# Antibody Fv swaps against a Chloroflexota glyoxalase-like protein

The target was a glyoxalase-like domain-containing protein from Chloroflexota.

Target sequence: MPIIAKMTLVANNIPAMVTYYNAVLDAGFEPIPGAPDGFHRGQIAGIETLLCPNHIAQVEAKQNRQQFDFIVDDITLTMHTALDTGAQIIEAIREQDGIQTASVYDPDGNSMVFIQKVTSSEEAI

Starting Fv, numbered sequentially along each chain: VH: EVQLQESGTELVKPGASVKISCKASGYTSTRYFMHWVKQRPEQGLEWIGYIFLNDLGTKYNEKFKVKATLTADQSSSTAYMQLNSLTSEDSAVYFCKRRDTIKSFPDYWGQGTTLTVSS VL: DIELTQSPSSLSASLGGKVTITCKASQDINNFLGWYQHKPGKGPRLLIHYSDKLQPGIPSRFRGSGSGRDYSFSISNLEGGDIATYYCLQSAQGYTFGGGTKLEIK

Computed backbone of the complex, before any changes:
Amino acid sequence: MPIIAKMTLVANNIPAMVTYYNAVLDAGFEPIPGAPDGFHRGQIAGIETLLCPNHIAQVEAKQNRQQFDFIVDDITLTMHTALDTGAQIIEAIREQDGIQTASVYDPDGNSMVFIQKVTSSEEAI
Amino acid sequence: EVQLQESGTELVKPGASVKISCKASGYTSTRYFMHWVKQRPEQGLEWIGYIFLNDLGTKYNEKFKVKATLTADQSSSTAYMQLNSLTSEDSAVYFCKRRDTIKSFPDYWGQGTTLTVSS
Amino acid sequence: DIELTQSPSSLSASLGGKVTITCKASQDINNFLGWYQHKPGKGPRLLIHYSDKLQPGIPSRFRGSGSGRDYSFSISNLEGGDIATYYCLQSAQGYTFGGGTKLEIK
């Protein structure tokens, strides 16, 4: 059964993308010793992730071809942090059937979704 | 509990530079933004920019992009703001403000640093 | 750039009374608006974030409301300790403070 061993995320604005993912998703992106300038290594959602400069990858799309939906603990804090670090709102926080969702473009214009299941002390009973 | 201590009042000449510090103490983490805010009595509050202590990434209000340089020392939990080419328009109270990315919304402010630019 | 028009610029009210301050944004800010209290000699204090969410330890006599471009802040049952300048702050796109409202209590 296959598993995801590693992901590569291509970036145009390396400094902005590093701070965005480190602040919003706790990616821990750090430069890779011995690699060309701009390469970073970290983790997104427990998956080893390489940040690759687009001048090397030469991707011509305006945004990613894959979209990730992230489950988060505090969607309001996540959205505030995303907006602080250069995200643009696609859809503001909405709640339906005990689930909150929101979506943004990251600093390079890649879309993503944040999801929070609303958990209250009433549900813990 | 987080406390922010800014450097003291500064009196400086026009054309000089100054470096204001803001030290965070109490429960420590690098997963926070340190913001800087300018306050003048008739002008209210203006946001200058931030530095993210985790990776030292910065973001500036375009108005202050040339005027201010934000740096930090992660090991001492101290953020710095350098203001260049000082004029009388830079005379103000400057606040640091900490916002954590892993806790409730920020409510940590320094006491303010008064900067007076006069010959 | 997003502009915030905060009204009124000053208020005078009686102890035990109620005041309302408004903040209008130049574009939709999707509830990313906070309310601050600022007293001389101290740093500002965040009272409300995300339009209507009270910060821990802030009394419920402080209330926020609004959405889109139009936001309101009220203080009920005014106390002498409420003498301050109040600011709204948008955080949807950069940071913009409102012009402030100076509250005096007679």

All structures and outcomes here were predicted by computation, not measured.

## 1. Heavy T101Y

Once heavy T101Y was made, the predicted interaction with the target was severely undermined. In CDR-H3, the threonine had rested against helical target T81. With tyrosine, no reliable pose emerged, so crowding by the large ring was only a plausible explanation.

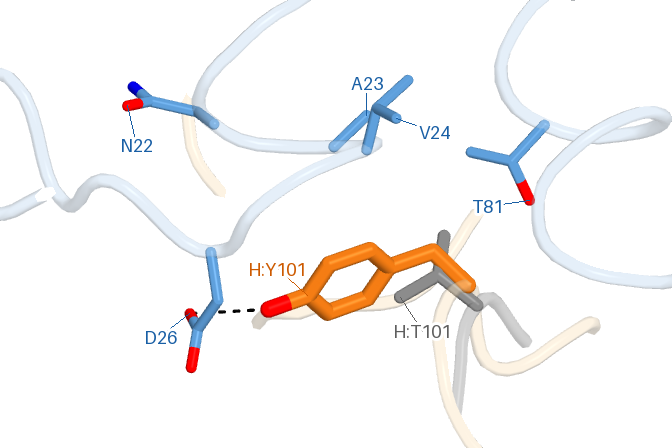
Heavy T101Y near target N22, A23, V24, D26 and T81, with the old side chain gray, the new one orange and target residues blue. Dashes in these pictures mark polar contacts in a single prediction; some don't hold up in repeat predictions, and the text doesn't count them.

## 2. Heavy F52Y+F105L+D107E and light N30Y

In the variant with heavy F52Y+F105L+D107E and light N30Y, the predicted hold on the target was stronger, making it the incumbent. Heavy Y52 in CDR-H2 kept target A23 but lost T19 and N22. In CDR-H3, L105 gave up target L77 and H80, while position 107 stayed out of contact. Light Y30 in CDR-L1 still met target I89 and A92, where a ring may have suited the nonpolar surface better. No swap could be credited alone.

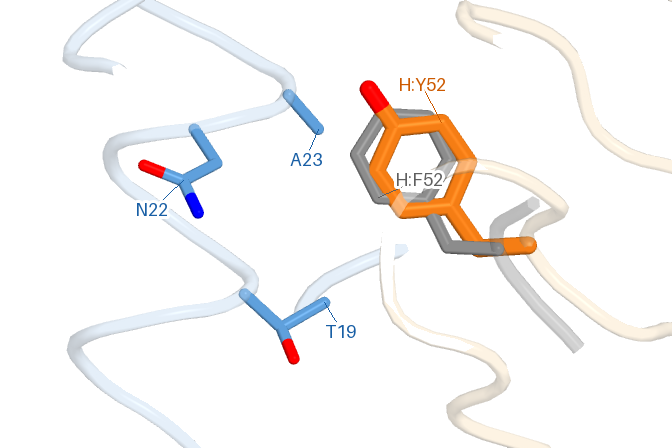
Heavy F52Y beside target T19, N22 and A23.

## 3. Heavy F33L

The heavy F33L variant was predicted to associate more readily and became the incumbent. In CDR-H1, phenylalanine had touched target T85, whereas leucine reached both D84 and T85. Heavy D55 also regained a hydrogen bond to target N22, and light F32 its contact with target I89. The smaller side chain may have let the Fv settle better against the helix end.

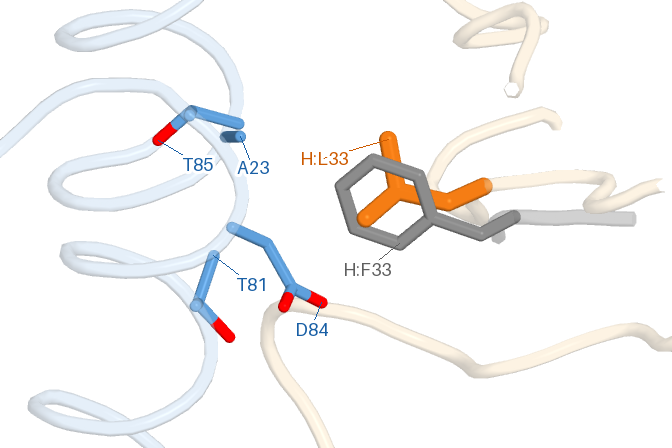
Heavy F33L with target A23, T81, D84 and T85.

## 4. Heavy R31H

With heavy R31H, the predicted interaction was roughly preserved, and the incumbent stayed. The CDR-H1 arginine's salt bridge to D26, in a target loop, became a histidine hydrogen bond. A polar partner apparently sufficed there, without a full charge.

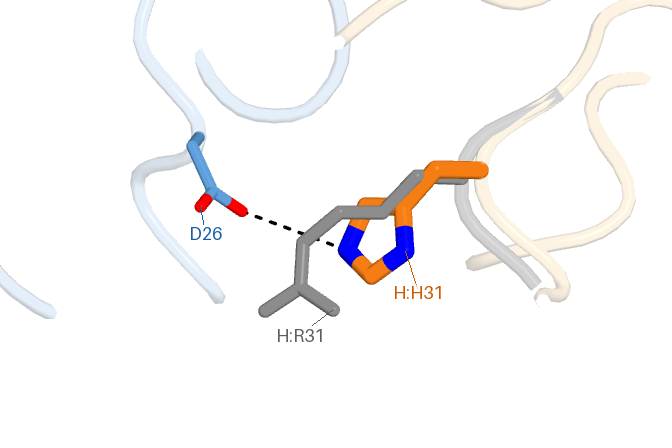
Heavy R31H beside target D26.

## 5. Heavy R99Q+T101I+I102R

In the heavy R99Q+T101I+I102R variant, the modelled hold was far weaker than the incumbent's. In CDR-H3, R99 had touched target H80, hydrogen-bonded to T81 and formed a salt bridge with D84; glutamine retained only a hydrogen bond to D84. Heavy I101 kept threonine's contacts with target A23 and T81, while R102 merely grazed target D26 and L77. Losing the charge pair was a likely cost, though it was not isolated.

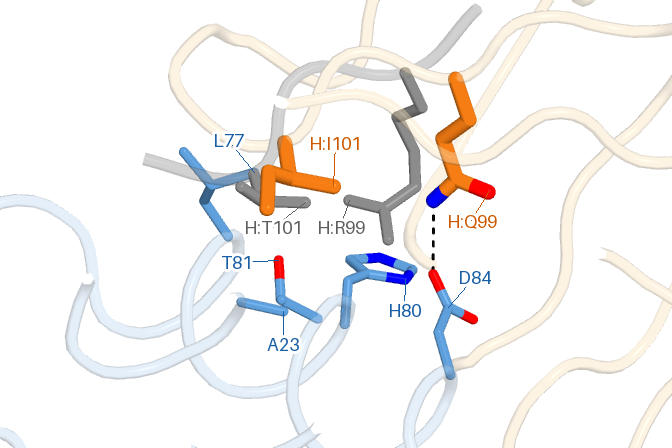
Heavy R99Q+T101I with target A23, L77, H80, T81 and D84.

## 6. Heavy K59Y

The heavy K59Y variant was predicted to associate about as readily as the incumbent and was not kept. The CDR-H2 lysine had hydrogen-bonded to the backbone of target D84, whereas tyrosine found no lasting partner. That bond seemed dispensable.

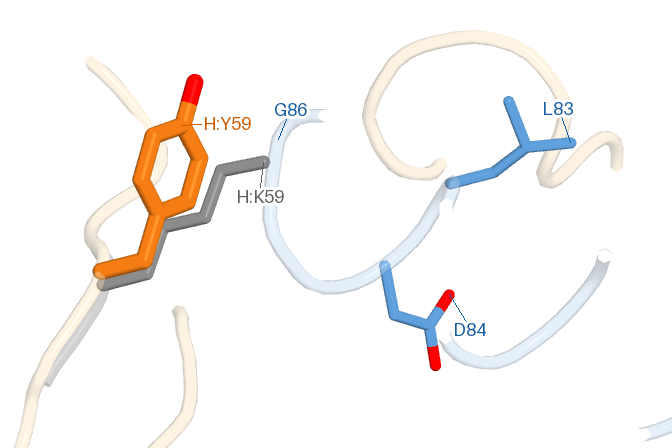
Heavy K59Y near target L83, D84 and G86.

## 7. Heavy R31Q

After heavy R31Q, the computed interaction was essentially unchanged, leaving the incumbent in place. Like histidine, glutamine replaced the salt bridge to target D26 with a hydrogen bond, again suggesting that a neutral donor was enough.

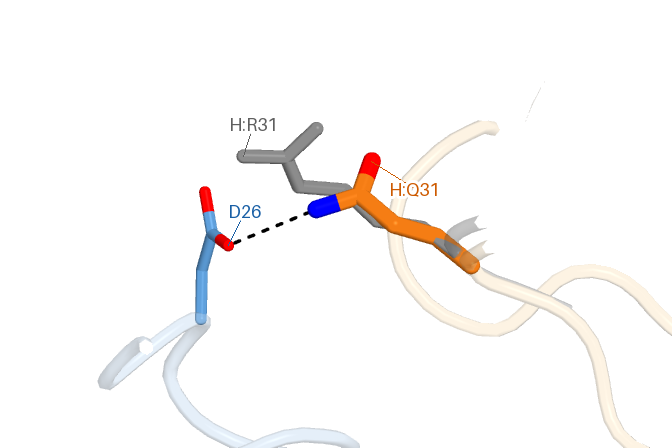
Heavy R31Q beside target D26.

## 8. Heavy I102F+P106K and light A92V

With heavy I102F+P106K and light A92V, the predicted hold was stronger, and this variant became the incumbent. Heavy I102 had touched only target D26; phenylalanine spread across A23, V24, L25 and D26, a largely nonpolar helix end. Heavy position 106 remained out of contact, and light V92 in CDR-L3 only brushed target L83 and I89. Heavy L105 now lay against target T76, L77 and H80. Either the added packing or a reshaped CDR-H3, freed of proline, could have helped.

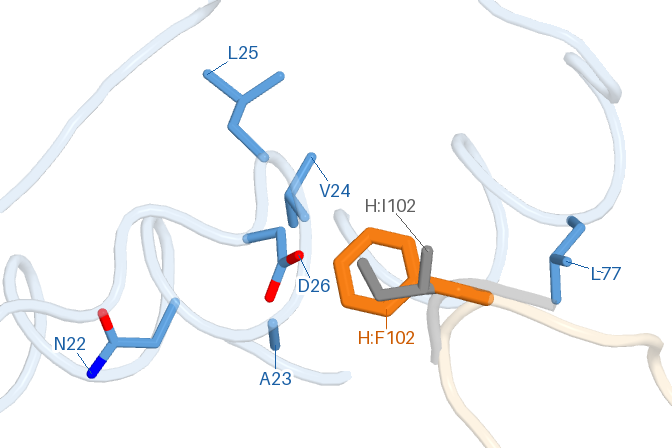
Heavy I102F with target N22, A23, V24, L25, D26 and L77.

## 9. Heavy Y52F+T101S and light Y50F

The variant with heavy Y52F+T101S and light Y50F was predicted to associate less readily than the incumbent. Heavy F52 touched target T19, N22 and A23, as tyrosine by then did. Heavy S101, lacking threonine's methyl, lost target A23 and T81. Light F50 in CDR-L2 kept target T76 and I93 but lost H80. The contacts pointed toward these last two swaps, without separating them.

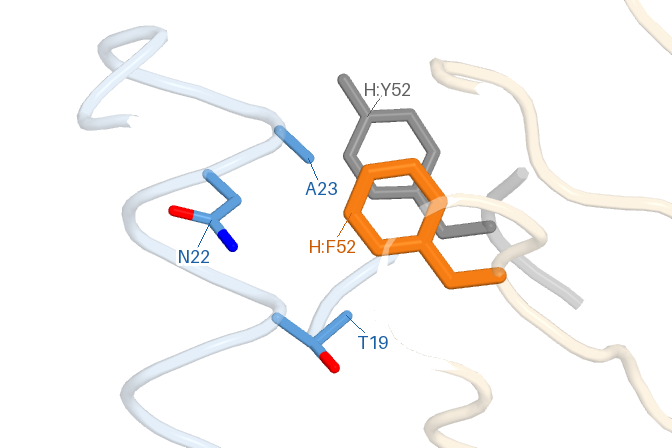
Heavy Y52F beside target T19, N22 and A23.

## 10. Heavy D55L+F102L+L105W

Once heavy D55L+F102L+L105W was introduced, the predicted interaction fell far below the incumbent's. In CDR-H2, D55 had hydrogen-bonded to target T19 and N22; leucine could not, and touched V18 instead. Heavy L102 met target A23 and T81 but lost V24 through D26. Heavy W105 reached the same residues as leucine had. Lost polar pairing or tryptophan's bulk might have been responsible.

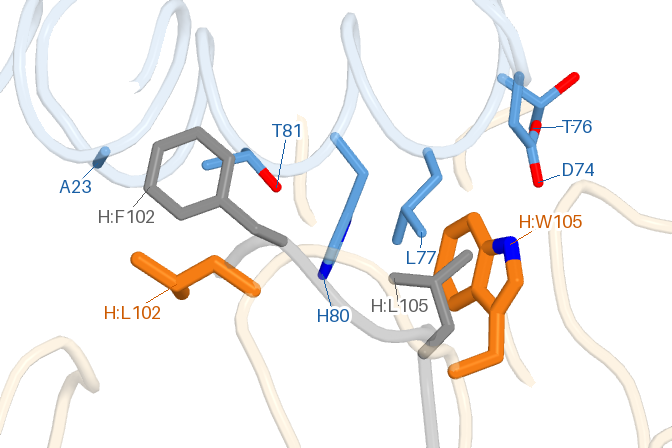
Heavy F102L+L105W with target A23, D74, T76, L77, H80 and T81, the old binder overlaid on the new pose.

## 11. Heavy S104V

In the heavy S104V variant, the expected hold was about the same, so the incumbent remained. Serine and valine at this CDR-H3 position both only skimmed target L77, probably too distantly for extra hydrophobicity to matter.

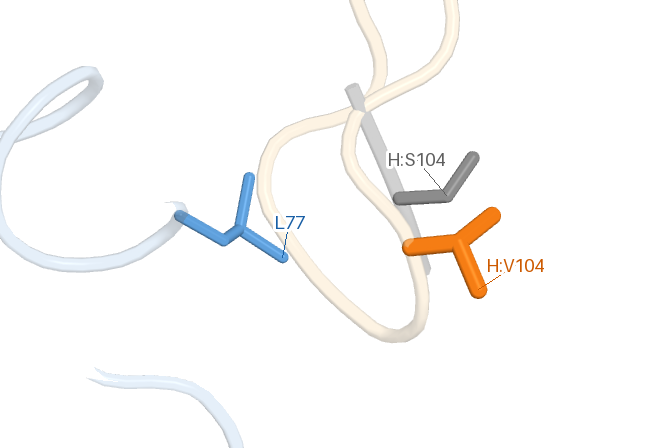
Heavy S104V near target L77.

## 12. Heavy F102L

The heavy F102L variant was predicted to associate about as readily as the incumbent and was not adopted. Leucine kept target D26 but lost A23, V24 and L25, while the heavy T101 backbone gained a hydrogen bond to target T81. The ring therefore looked optional, which cautioned against crediting it for step 8 or blaming its removal alone for step 10.

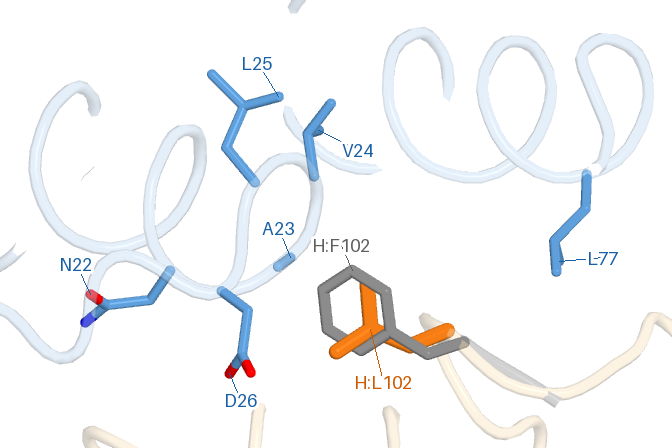
Heavy F102L with target N22, A23, V24, L25, D26 and L77.

## 13. Heavy D55G+D100N and light Y30S

With heavy D55G+D100N and light Y30S, the modelled interaction was greatly weakened relative to the incumbent. Heavy G55 had no side chain to bond with target T19 and N22, and N100 in CDR-H3 lost a faint contact with target L77. Light S30 let go of target I89 and scarcely reached A92. Stripping contacts from two separate patches probably outweighed the new hydrogen bonds from heavy Y52 and N54.

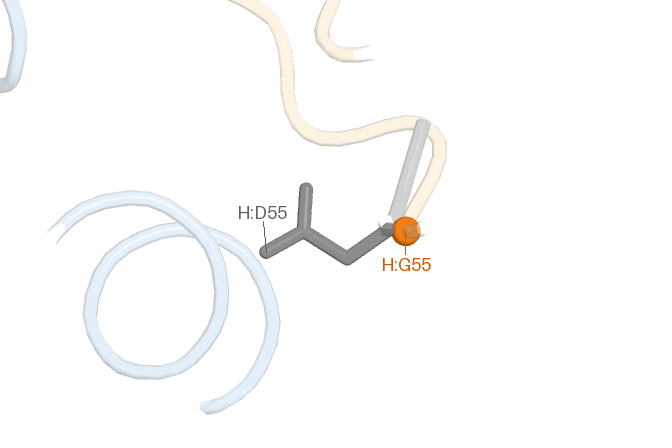
Heavy D55G, with the old binder overlaid on the new pose and no target residue close enough to draw.

## 14. Heavy D55H+R99Y+S104H

In the heavy D55H+R99Y+S104H variant, the predicted hold was weaker than the incumbent's. Heavy H55 traded the hydrogen bonds to target T19 and N22 for contact with V18. Heavy Y99 lay along target L77, H80 and T81 and hydrogen-bonded to T81 and D84, but could not form a salt bridge. Heavy H104 only grazed target D74 and L77. The added packing apparently did not repay the lost polar interactions.

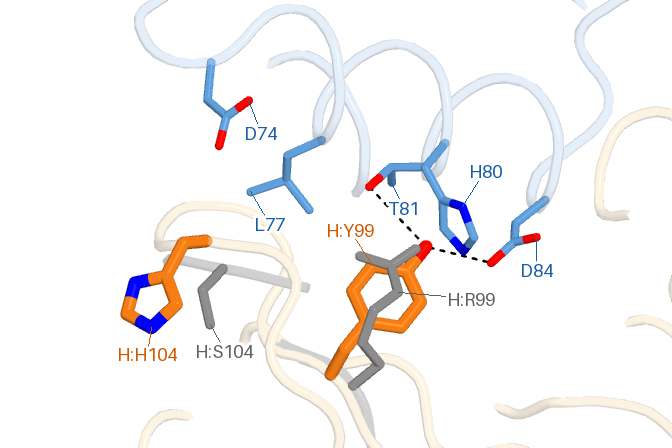
Heavy R99Y+S104H with target D74, L77, H80, T81 and D84.

## The best design

The step 8 design finished best, with far stronger predicted binding than the start. It carried heavy F33L+F52Y+I102F+F105L+P106K+D107E and light N30Y+A92V.

Final sequence: VH: EVQLQESGTELVKPGASVKISCKASGYTSTRYLMHWVKQRPEQGLEWIGYIYLNDLGTKYNEKFKVKATLTADQSSSTAYMQLNSLTSEDSAVYFCKRRDTFKSLKEYWGQGTTLTVSS VL: DIELTQSPSSLSASLGGKVTITCKASQDIYNFLGWYQHKPGKGPRLLIHYSDKLQPGIPSRFRGSGSGRDYSFSISNLEGGDIATYYCLQSVQGYTFGGGTKLEIK

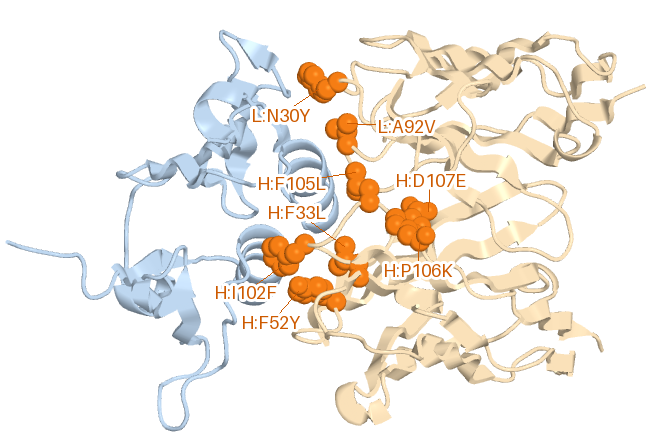
The whole final complex, with the target pale blue, the binder pale orange and side chains differing from the start as orange spheres.

## What the predictions favored

The modelled interface rested mainly on two target helices. On one, target D84 paired with heavy R99 and accepted hydrogen bonds from light Y95 and, at its backbone, heavy Y50. Beside it, leucine was favored over phenylalanine at heavy 33. On the other helix, target T19 and N22 bonded to heavy D55, with heavy Y52 alongside. Every variant replacing heavy D55 or R99 fared worse, although neither was swapped alone.

Between the helices, compact heavy T101 fitted against target A23 and T81. Heavy L105 and the rings of light Y30, F32 and Y50 covered the surface from target T76 to I93. Phenylalanine or leucine served at heavy 102, and arginine, histidine or glutamine at heavy 31, while heavy 59 and 104 each tolerated a single swap without benefit.

The predictions argued most directly against tyrosine at heavy 101. Less certainly, they disfavored giving up the charged side chains at heavy 55 and 99, or shrinking heavy 101 or light 30 to serine.